Interviewer: The target is a uracil-DNA glycosylase-like domain-containing protein: MLRGFPPVAAADTHTLILGSFPGEASLAATQYYAHPRNQFWRLLGAVLDEPLAELAYDERLRRVLAHGIGVWDVLAACTREGSLDAAIRNASPNDFASLRAHAPKLAKVCFNGKTAGRFAPVIGAAGYATLVLPSSSPANAMLSFDQKLRLWRDILT

The starting binder is an antibody Fv: VH: EVQLVESGGSVVQPGRALRLSCAASGIAIRKRSMYWVRQAPGKGLEWLGVILSKDNATYYADSVKGRFTISRDNSKNTLYLQMNSLRIEDTAVYYCAKYTVFERSGSFALTVWGQGTTVTVSS VL: QSVLTQPRSVSGSPGQSVTISCTGTSSDVGGYNYVSWYQQHPGKAPKFMIYDNSYRPSGVPDRFSGSKSGNTASLIISGLQAEDEADYYCSSSGGGTPGVFGGGTQLTVL

Here is the predicted structure of the unmutated complex.
Amino acid sequence: MLRGFPPVAAADTHTLILGSFPGEASLAATQYYAHPRNQFWRLLGAVLDEPLAELAYDERLRRVLAHGIGVWDVLAACTREGSLDAAIRNASPNDFASLRAHAPKLAKVCFNGKTAGRFAPVIGAAGYATLVLPSSSPANAMLSFDQKLRLWRDILT
Amino acid sequence: EVQLVESGGSVVQPGRALRLSCAASGIAIRKRSMYWVRQAPGKGLEWLGVILSKDNATYYADSVKGRFTISRDNSKNTLYLQMNSLRIEDTAVYYCAKYTVFERSGSFALTVWGQGTTVTVSS
Amino acid sequence: QSVLTQPRSVSGSPGQSVTISCTGTSSDVGGYNYVSWYQQHPGKAPKFMIYDNSYRPSGVPDRFSGSKSGNTASLIISGLQAEDEADYYCSSSGGGTPGVFGGGTQLTVL
């Protein structure tokens, strides 16, 4: 049974980015989006105009929080061979109701990829604005970096 | 046209302080993350630190952390480097630079450089 | 402080081509990481020359080109001219540490 990470959020967090579940490199490093080919930190760095991918991981989290942005995943636990979302089995979702205590100013939830994006209707029904983003995963070869970036810029709208 | 002009370099004794300025024109520095880079005589380029646009957060190379402070004055469109407890190894030409994040890749480079100002630390 | 390896010097004659290498690891030069190049004449500031491994900004002559293979990036200068005599620095956006440069390469035009 694989287990995901706790949310990265603060009292002033207004936007949360949800992935599906950490990949193998992320689990090994105990860091969100640790795989060197994952575009998350470069996409978000470009959105925020900050050199996130060049910073140490702890500094990346501080910068994200300084922009009022949090990071988490939709799944708390699962079984999986490899790192692909299609291989996820026996999944248990995170308790999203608990977010109101951690981030009372949260108003917008963005989903990194289609697997996480399946939760958009439930989160939207709870009163949050929702946005499904093209996945930052290296497995997403359908869009170029700049095509993804154009859509990722809507994180700040 | 974007231009960056450093000033304030001089000859100072070890242990003293010095403040460098970087006057910008053609851009508003309040909207930009800005870097300081130095080059010791006959040596390569060394990143010193950055001030970020959002909240003026600063990050420093270990060689200068705790001794150097980056700040800016948006009303004068000027970046500063405050250098305290100067050492002989701080002797260098000091450059300010503007970085750009490229939309094609999310990579970055220092796209505009000032001409540099020389600091010499000697007894 | 440099984690990127460049030759200390290279030389060439006018009209020839030279290549300046920048070697790192899969975590800084290789893979999906990006290399930029800077030119520095004596007593002058560095000039931004190449980004994203191979792209030239406006105003850089097309005789300057860049490439990357494995863990080595290359700056190629064709049709070498006397004014190309300068120091050349690579830098990586993926080294895990803000602000990493190569050690620099002195190009002499003979």

Where do they meet?

Designer: On a mostly helical patch, with Arg42, Arg63 and Arg153 around a stretch from Asp49 to Ala56. Target residues have no prefix, H: and L: mark the heavy and light chains, and numbering is sequential along each. All structures and binding changes here are computed, not measured. Each mutant is compared with the parent, the best design so far.

Interviewer: Take H:Glu103→Asp + H:Gly106→Trp. The glutamate pairs with Arg153 and rests on Leu149, while the glycine grazes Arg42 and Phe145.

Designer: Predicted binding is reduced, and no reliable pose emerges. Aspartate may fall short of Arg153, or tryptophan may crowd the site.

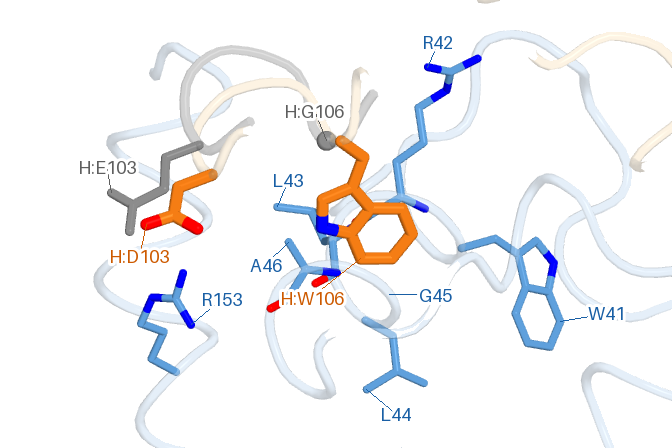
H:Glu103→Asp + H:Gly106→Trp overlaid on the parent's pose near Arg42 and Arg153, with old side chains gray, new ones orange and target residues blue. Here and below, any dashes link polar atoms that lie close in one sampled model; a bond that most other predictions lack is treated as absent in the text.

Interviewer: What about H:Ser53→Lys, where the serine has no stable contact?

Designer: The modelled interaction gets much weaker. The pose is too uncertain to show why.

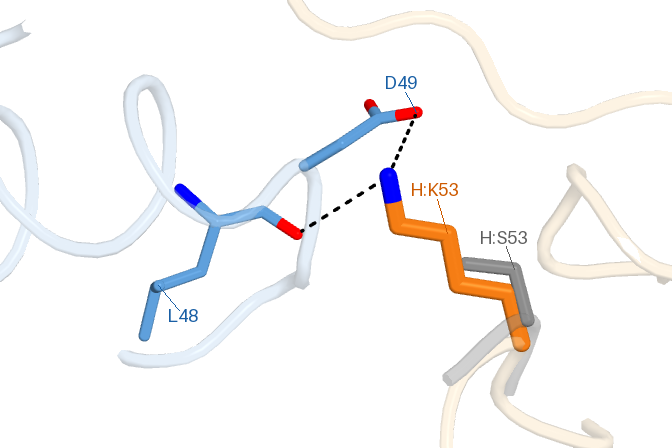
H:Ser53→Lys near Leu48 and Asp49.

Interviewer: And H:Asp55→Phe + L:Tyr32→Trp? The aspartate forms a salt bridge with Arg63, and the tyrosine lies against Arg37.

Designer: That is predicted to be strongly deleterious, with no trustworthy placement. Phenylalanine cannot keep the charge pair, a plausible cause, though the tryptophan may contribute.

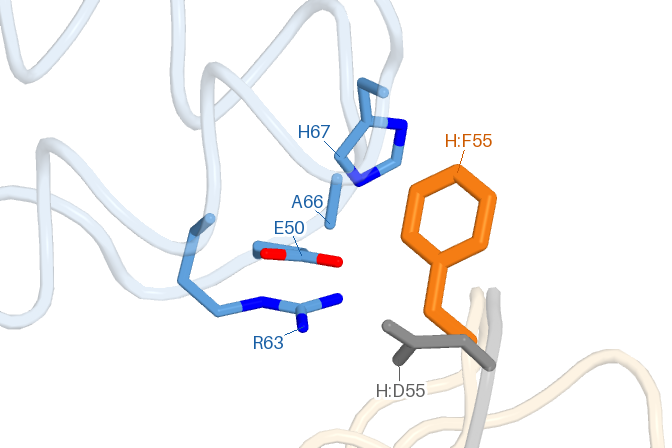
H:Asp55→Phe overlaid on the parent's pose near Arg63, Ala66 and His67.

Interviewer: H:Phe108→Tyr + L:Tyr32→Gly alters a ring lying on Pro51 and Glu54, and the tyrosine against Arg37.

Designer: Predicted binding is improved, so this becomes the parent. H:Tyr108 keeps both contacts, and L:Gly32 only brushes Arg37 and Arg42. L:Gly96 gains a backbone hydrogen bond with Ala53, while H:Leu52 leaves Glu50. Less bulk may let the light chain settle closer, but the two changes are confounded.

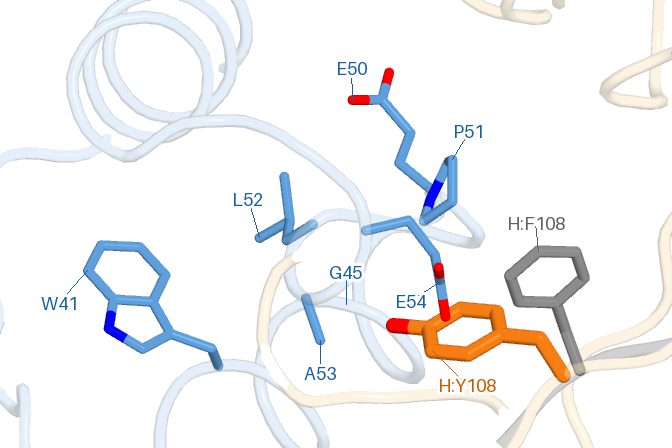
H:Phe108→Tyr beside Glu50, Pro51 and Glu54.

Interviewer: In H:Tyr35→Asn + L:Gly95→Ser, the old residues just graze Pro51 and Ala53, respectively.

Designer: The mutant is superior by the score and is carried forward. The asparagine makes no lasting contact and the serine still skims Ala53, but H:Tyr108 now touches Glu50 and hydrogen-bonds to its backbone. The benefit may therefore be indirect.

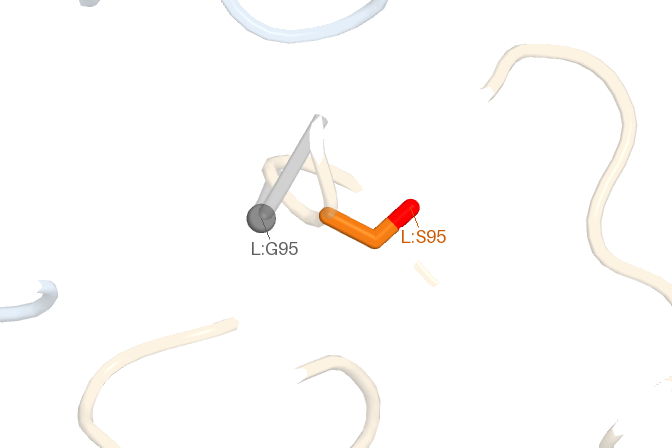
L:Gly95→Ser, with no target residue near enough to draw.

Interviewer: Consider H:Ser105→Val + H:Tyr108→Arg. The serine brushes Arg42 and Phe145. The tyrosine covers Glu50, Pro51 and Glu54 and bonds to the backbone of Glu50 and Leu52.

Designer: Predicted binding is sharply reduced. Arginine pairs with Asp49 and keeps the Glu50 bond and Pro51 contact, while valine's backbone bonds to Arg42. But H:Val101 leaves Ala46, H:Tyr59 leaves Arg63, and L:Gly94 loses its Glu54 bond. The new charge pair apparently cannot offset the disturbed fit.

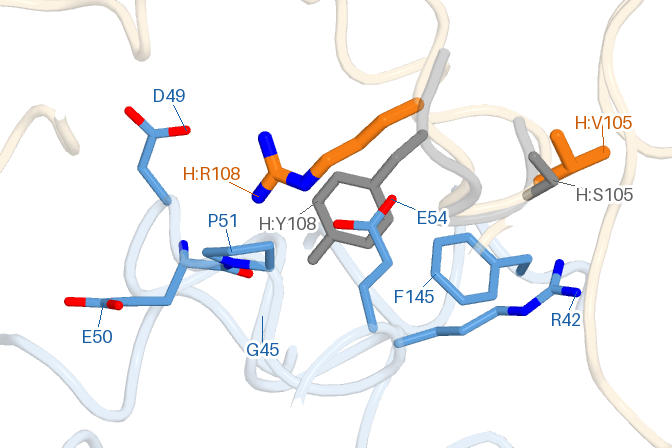
H:Ser105→Val + H:Tyr108→Arg among Arg42, Asp49, Glu50 and Pro51.

Interviewer: What of H:Leu52→His + H:Tyr59→Trp? The leucine sits against Pro51 and Arg63. The tyrosine contacts Leu55, Glu59 and Arg63, hydrogen-bonding to Glu59.

Designer: It is far inferior by the score. Histidine touches Leu55 and Arg63, and tryptophan keeps only Glu59, without the bond. L:Thr97 gains a backbone bond with Glu54, but the H:Tyr108 bond to Glu50 and the L:Gly96 bond to Ala53 disappear. The larger rings may shift neighbouring loops.

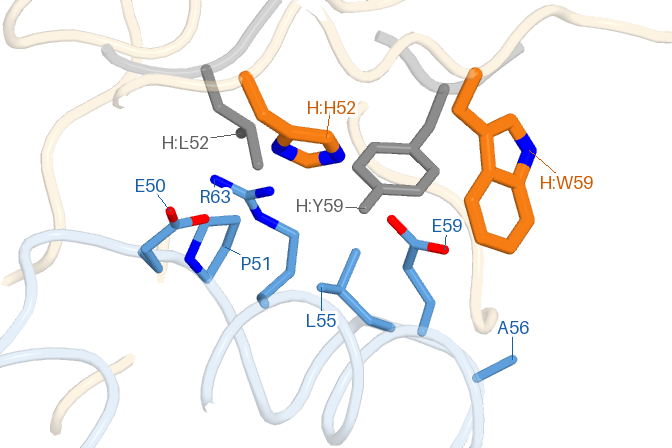
H:Leu52→His + H:Tyr59→Trp near Pro51, Leu55, Glu59 and Arg63.

Interviewer: L:Ser93→Asp replaces a serine hydrogen-bonded to Glu54.

Designer: The modelled interaction gets stronger, making this the parent. Aspartate forms a salt bridge with Arg42, which seems to outweigh having the negative Glu54 nearby. Backbone bonds also link H:Gly106 to Arg42 and L:Thr97 to Glu54, and H:Tyr108 shifts its packing from Glu50 to Ala53.

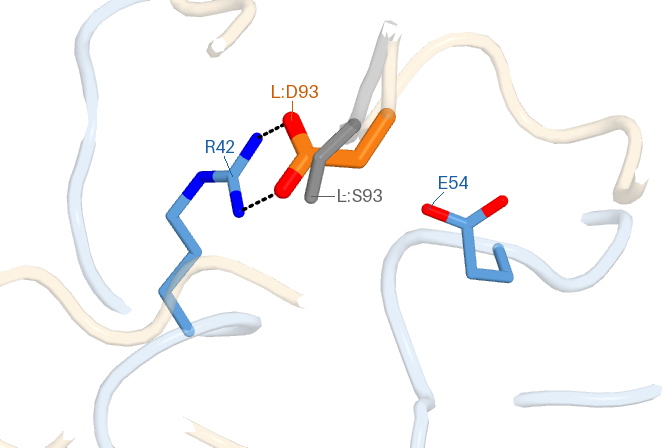
L:Ser93→Asp with Arg42 and Glu54.

Interviewer: How about H:Ser53→Lys + H:Tyr99→Phe? Here the serine lightly touches Asp49, and the tyrosine Glu54.

Designer: Predicted binding is reduced, even though lysine pairs with Asp49 and phenylalanine rests on Pro51. The contacts don't explain it, although this lysine also fared badly alone.

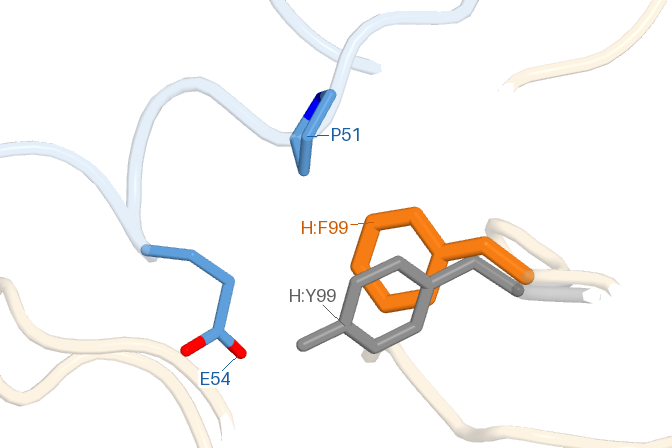
H:Tyr99→Phe near Pro51 and Glu54.

Interviewer: Then H:Asn35→Tyr + L:Gly99→Ser, where the asparagine has no consistent partner and the glycine skims Glu54?

Designer: The pair is predicted to be deleterious. The restored tyrosine grazes Pro51 and Glu54, and the serine has no regular contact. H:Tyr99 gains bonds to the Asp49 and Glu50 backbone, but L:Pro98 comes off Glu54. Either change could be unsettling that loop.

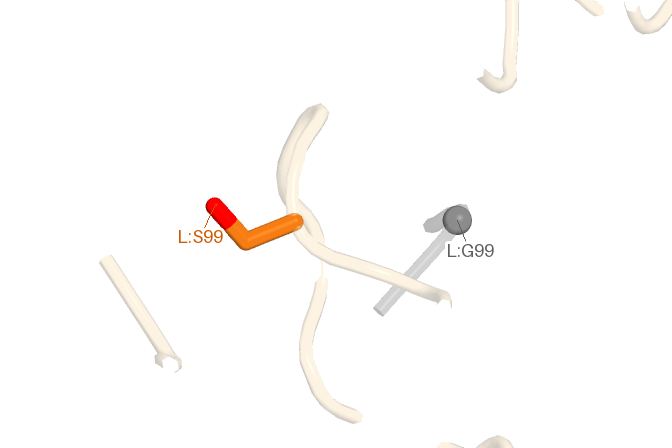
L:Gly99→Ser, with the parent overlaid on the new pose and no target residue near enough to draw.

Interviewer: L:Tyr34→His swaps a ring that lies against Arg42.

Designer: The modelled interaction becomes far weaker. Histidine still touches Arg42 and hydrogen-bonds to it, as L:Asn33 now does, but the backbone bond from L:Gly32 is lost. Tyrosine's broader, electron-rich face probably suits arginine better.

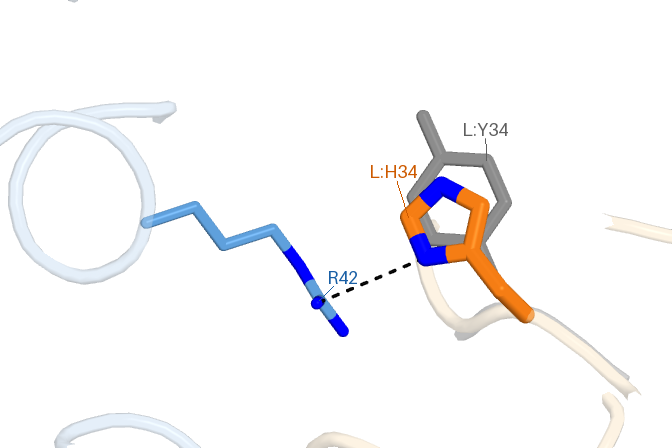
L:Tyr34→His beside Arg42.

Interviewer: And H:Tyr99→Phe + H:Arg104→Asp? The tyrosine brushes Glu54, and the arginine Phe145 and Asp146.

Designer: Predicted binding is greatly reduced, without a dependable pose. Aspartate might repel Asp146, but the phenylalanine cannot be cleared.

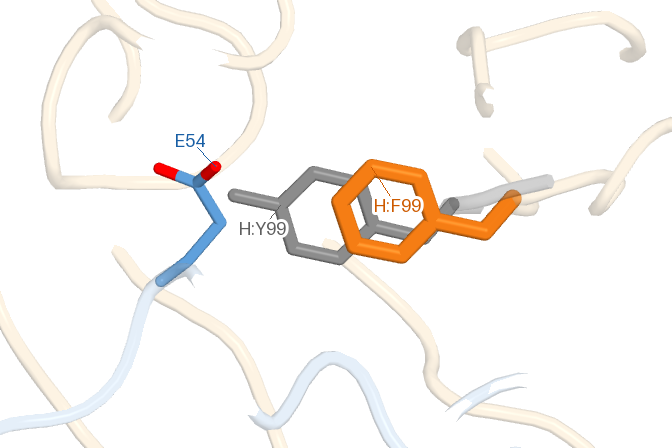
H:Tyr99→Phe near Glu54.

Interviewer: What does H:Asp55→Gln do at the salt bridge with Arg63?

Designer: It is predicted to be highly deleterious. Glutamine only grazes Arg63 and Ala66, and new Arg63 contacts from H:Ala57 and the H:Lys54 backbone don't compensate. Together with the phenylalanine result, this suggests the negative charge matters.

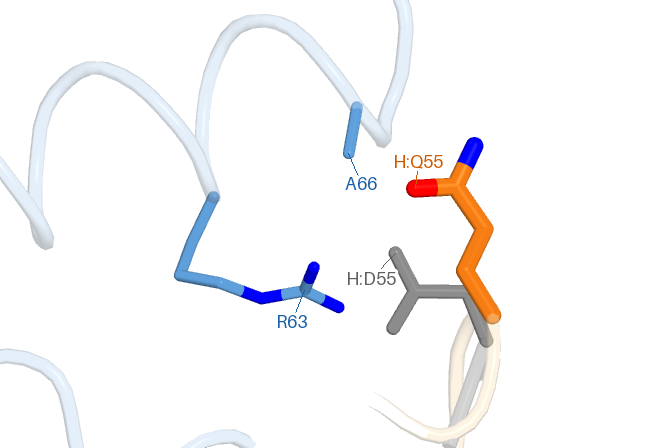
H:Asp55→Gln near Arg63 and Ala66.

Interviewer: Take H:Ser105→Leu + L:Tyr34→Gln, with the serine skimming Arg42 and Phe145 and the tyrosine against Arg42.

Designer: This mutant is markedly inferior by the score. Leucine adds no real contact, and glutamine disengages. L:Asn33 bonds to Arg42, but L:Gly32 no longer does, and L:Gly96 loses its backbone bonds with Ala53 and Ala56. Given the histidine result, the missing tyrosine is the likelier cause.

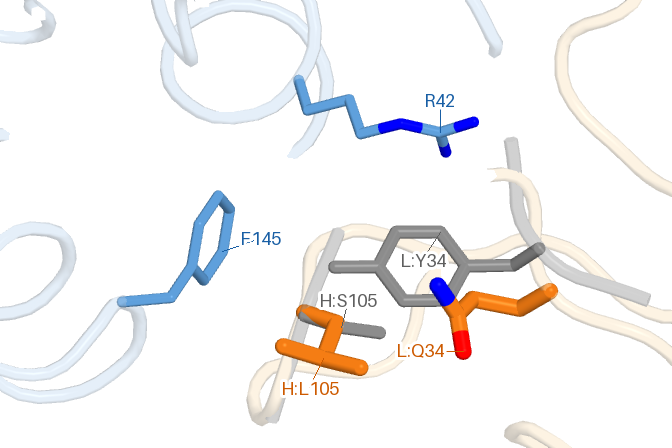
H:Ser105→Leu + L:Tyr34→Gln near Arg42 and Phe145.

Interviewer: And L:Gly32→Tyr, where the glycine's backbone bonds to Arg42?

Designer: The modelled interaction gets weaker. Tyrosine reaches Pro36 and Arg37, and L:Asn33 takes over the Arg42 bond, but L:Gly96 loses its bond with Ala56. This isolated reversal suggests that glycine permits a better backbone fit.

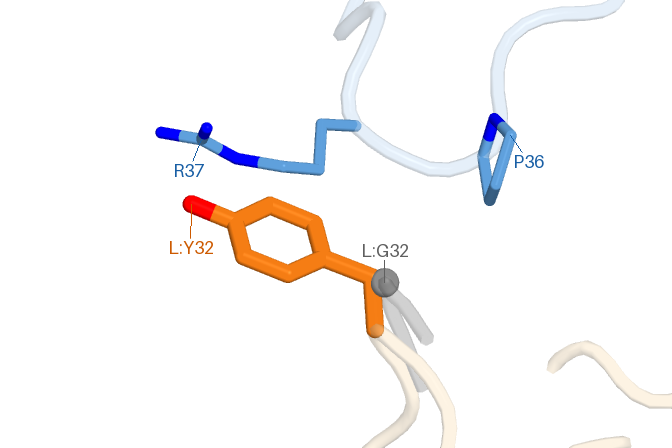
L:Gly32→Tyr beside Pro36 and Arg37.

Interviewer: Which design comes out best overall?

Designer: The one carrying H:Tyr35→Asn + H:Phe108→Tyr + L:Tyr32→Gly + L:Ser93→Asp + L:Gly95→Ser. Its predicted binding is greatly improved over the start, and its interface is modelled with confidence: VH: EVQLVESGGSVVQPGRALRLSCAASGIAIRKRSMNWVRQAPGKGLEWLGVILSKDNATYYADSVKGRFTISRDNSKNTLYLQMNSLRIEDTAVYYCAKYTVFERSGSYALTVWGQGTTVTVSS VL: QSVLTQPRSVSGSPGQSVTISCTGTSSDVGGGNYVSWYQQHPGKAPKFMIYDNSYRPSGVPDRFSGSKSGNTASLIISGLQAEDEADYYCSSDGSGTPGVFGGGTQLTVL

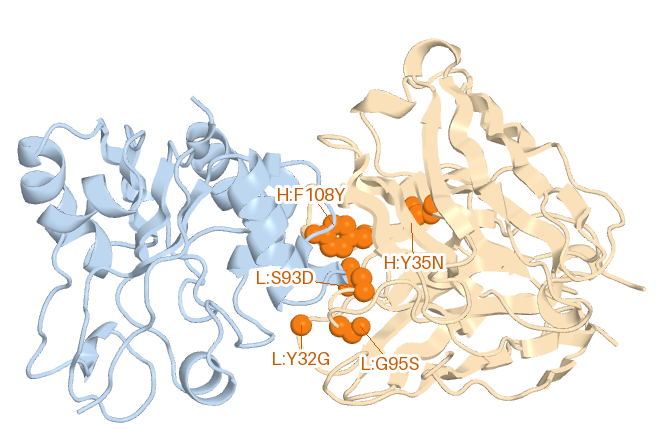
The final complex, with the target pale blue, the binder pale orange and the changed side chains as orange spheres.

Interviewer: So what does this target want from a binder?

Designer: The predictions favor acids facing its arginines: L:Asp93 at Arg42, H:Asp55 at Arg63 and, less directly tested, H:Glu103 at Arg153. They favor tyrosine at L:34 against Arg42 and glycine at L:32. The preferred model also has H:Tyr108 over Pro51 and Glu54, H:Leu52 and H:Tyr59 against Arg63, and the loop from L:Gly94 to L:Thr97 bonding through its backbone to Ala53, Glu54 and Ala56.

They argue against neutralizing H:Asp55, replacing L:Tyr34 with a smaller polar residue, or putting a large ring at L:32. Positive charges facing Asp49 bring no predicted gain in these mutants, even when the salt bridge forms.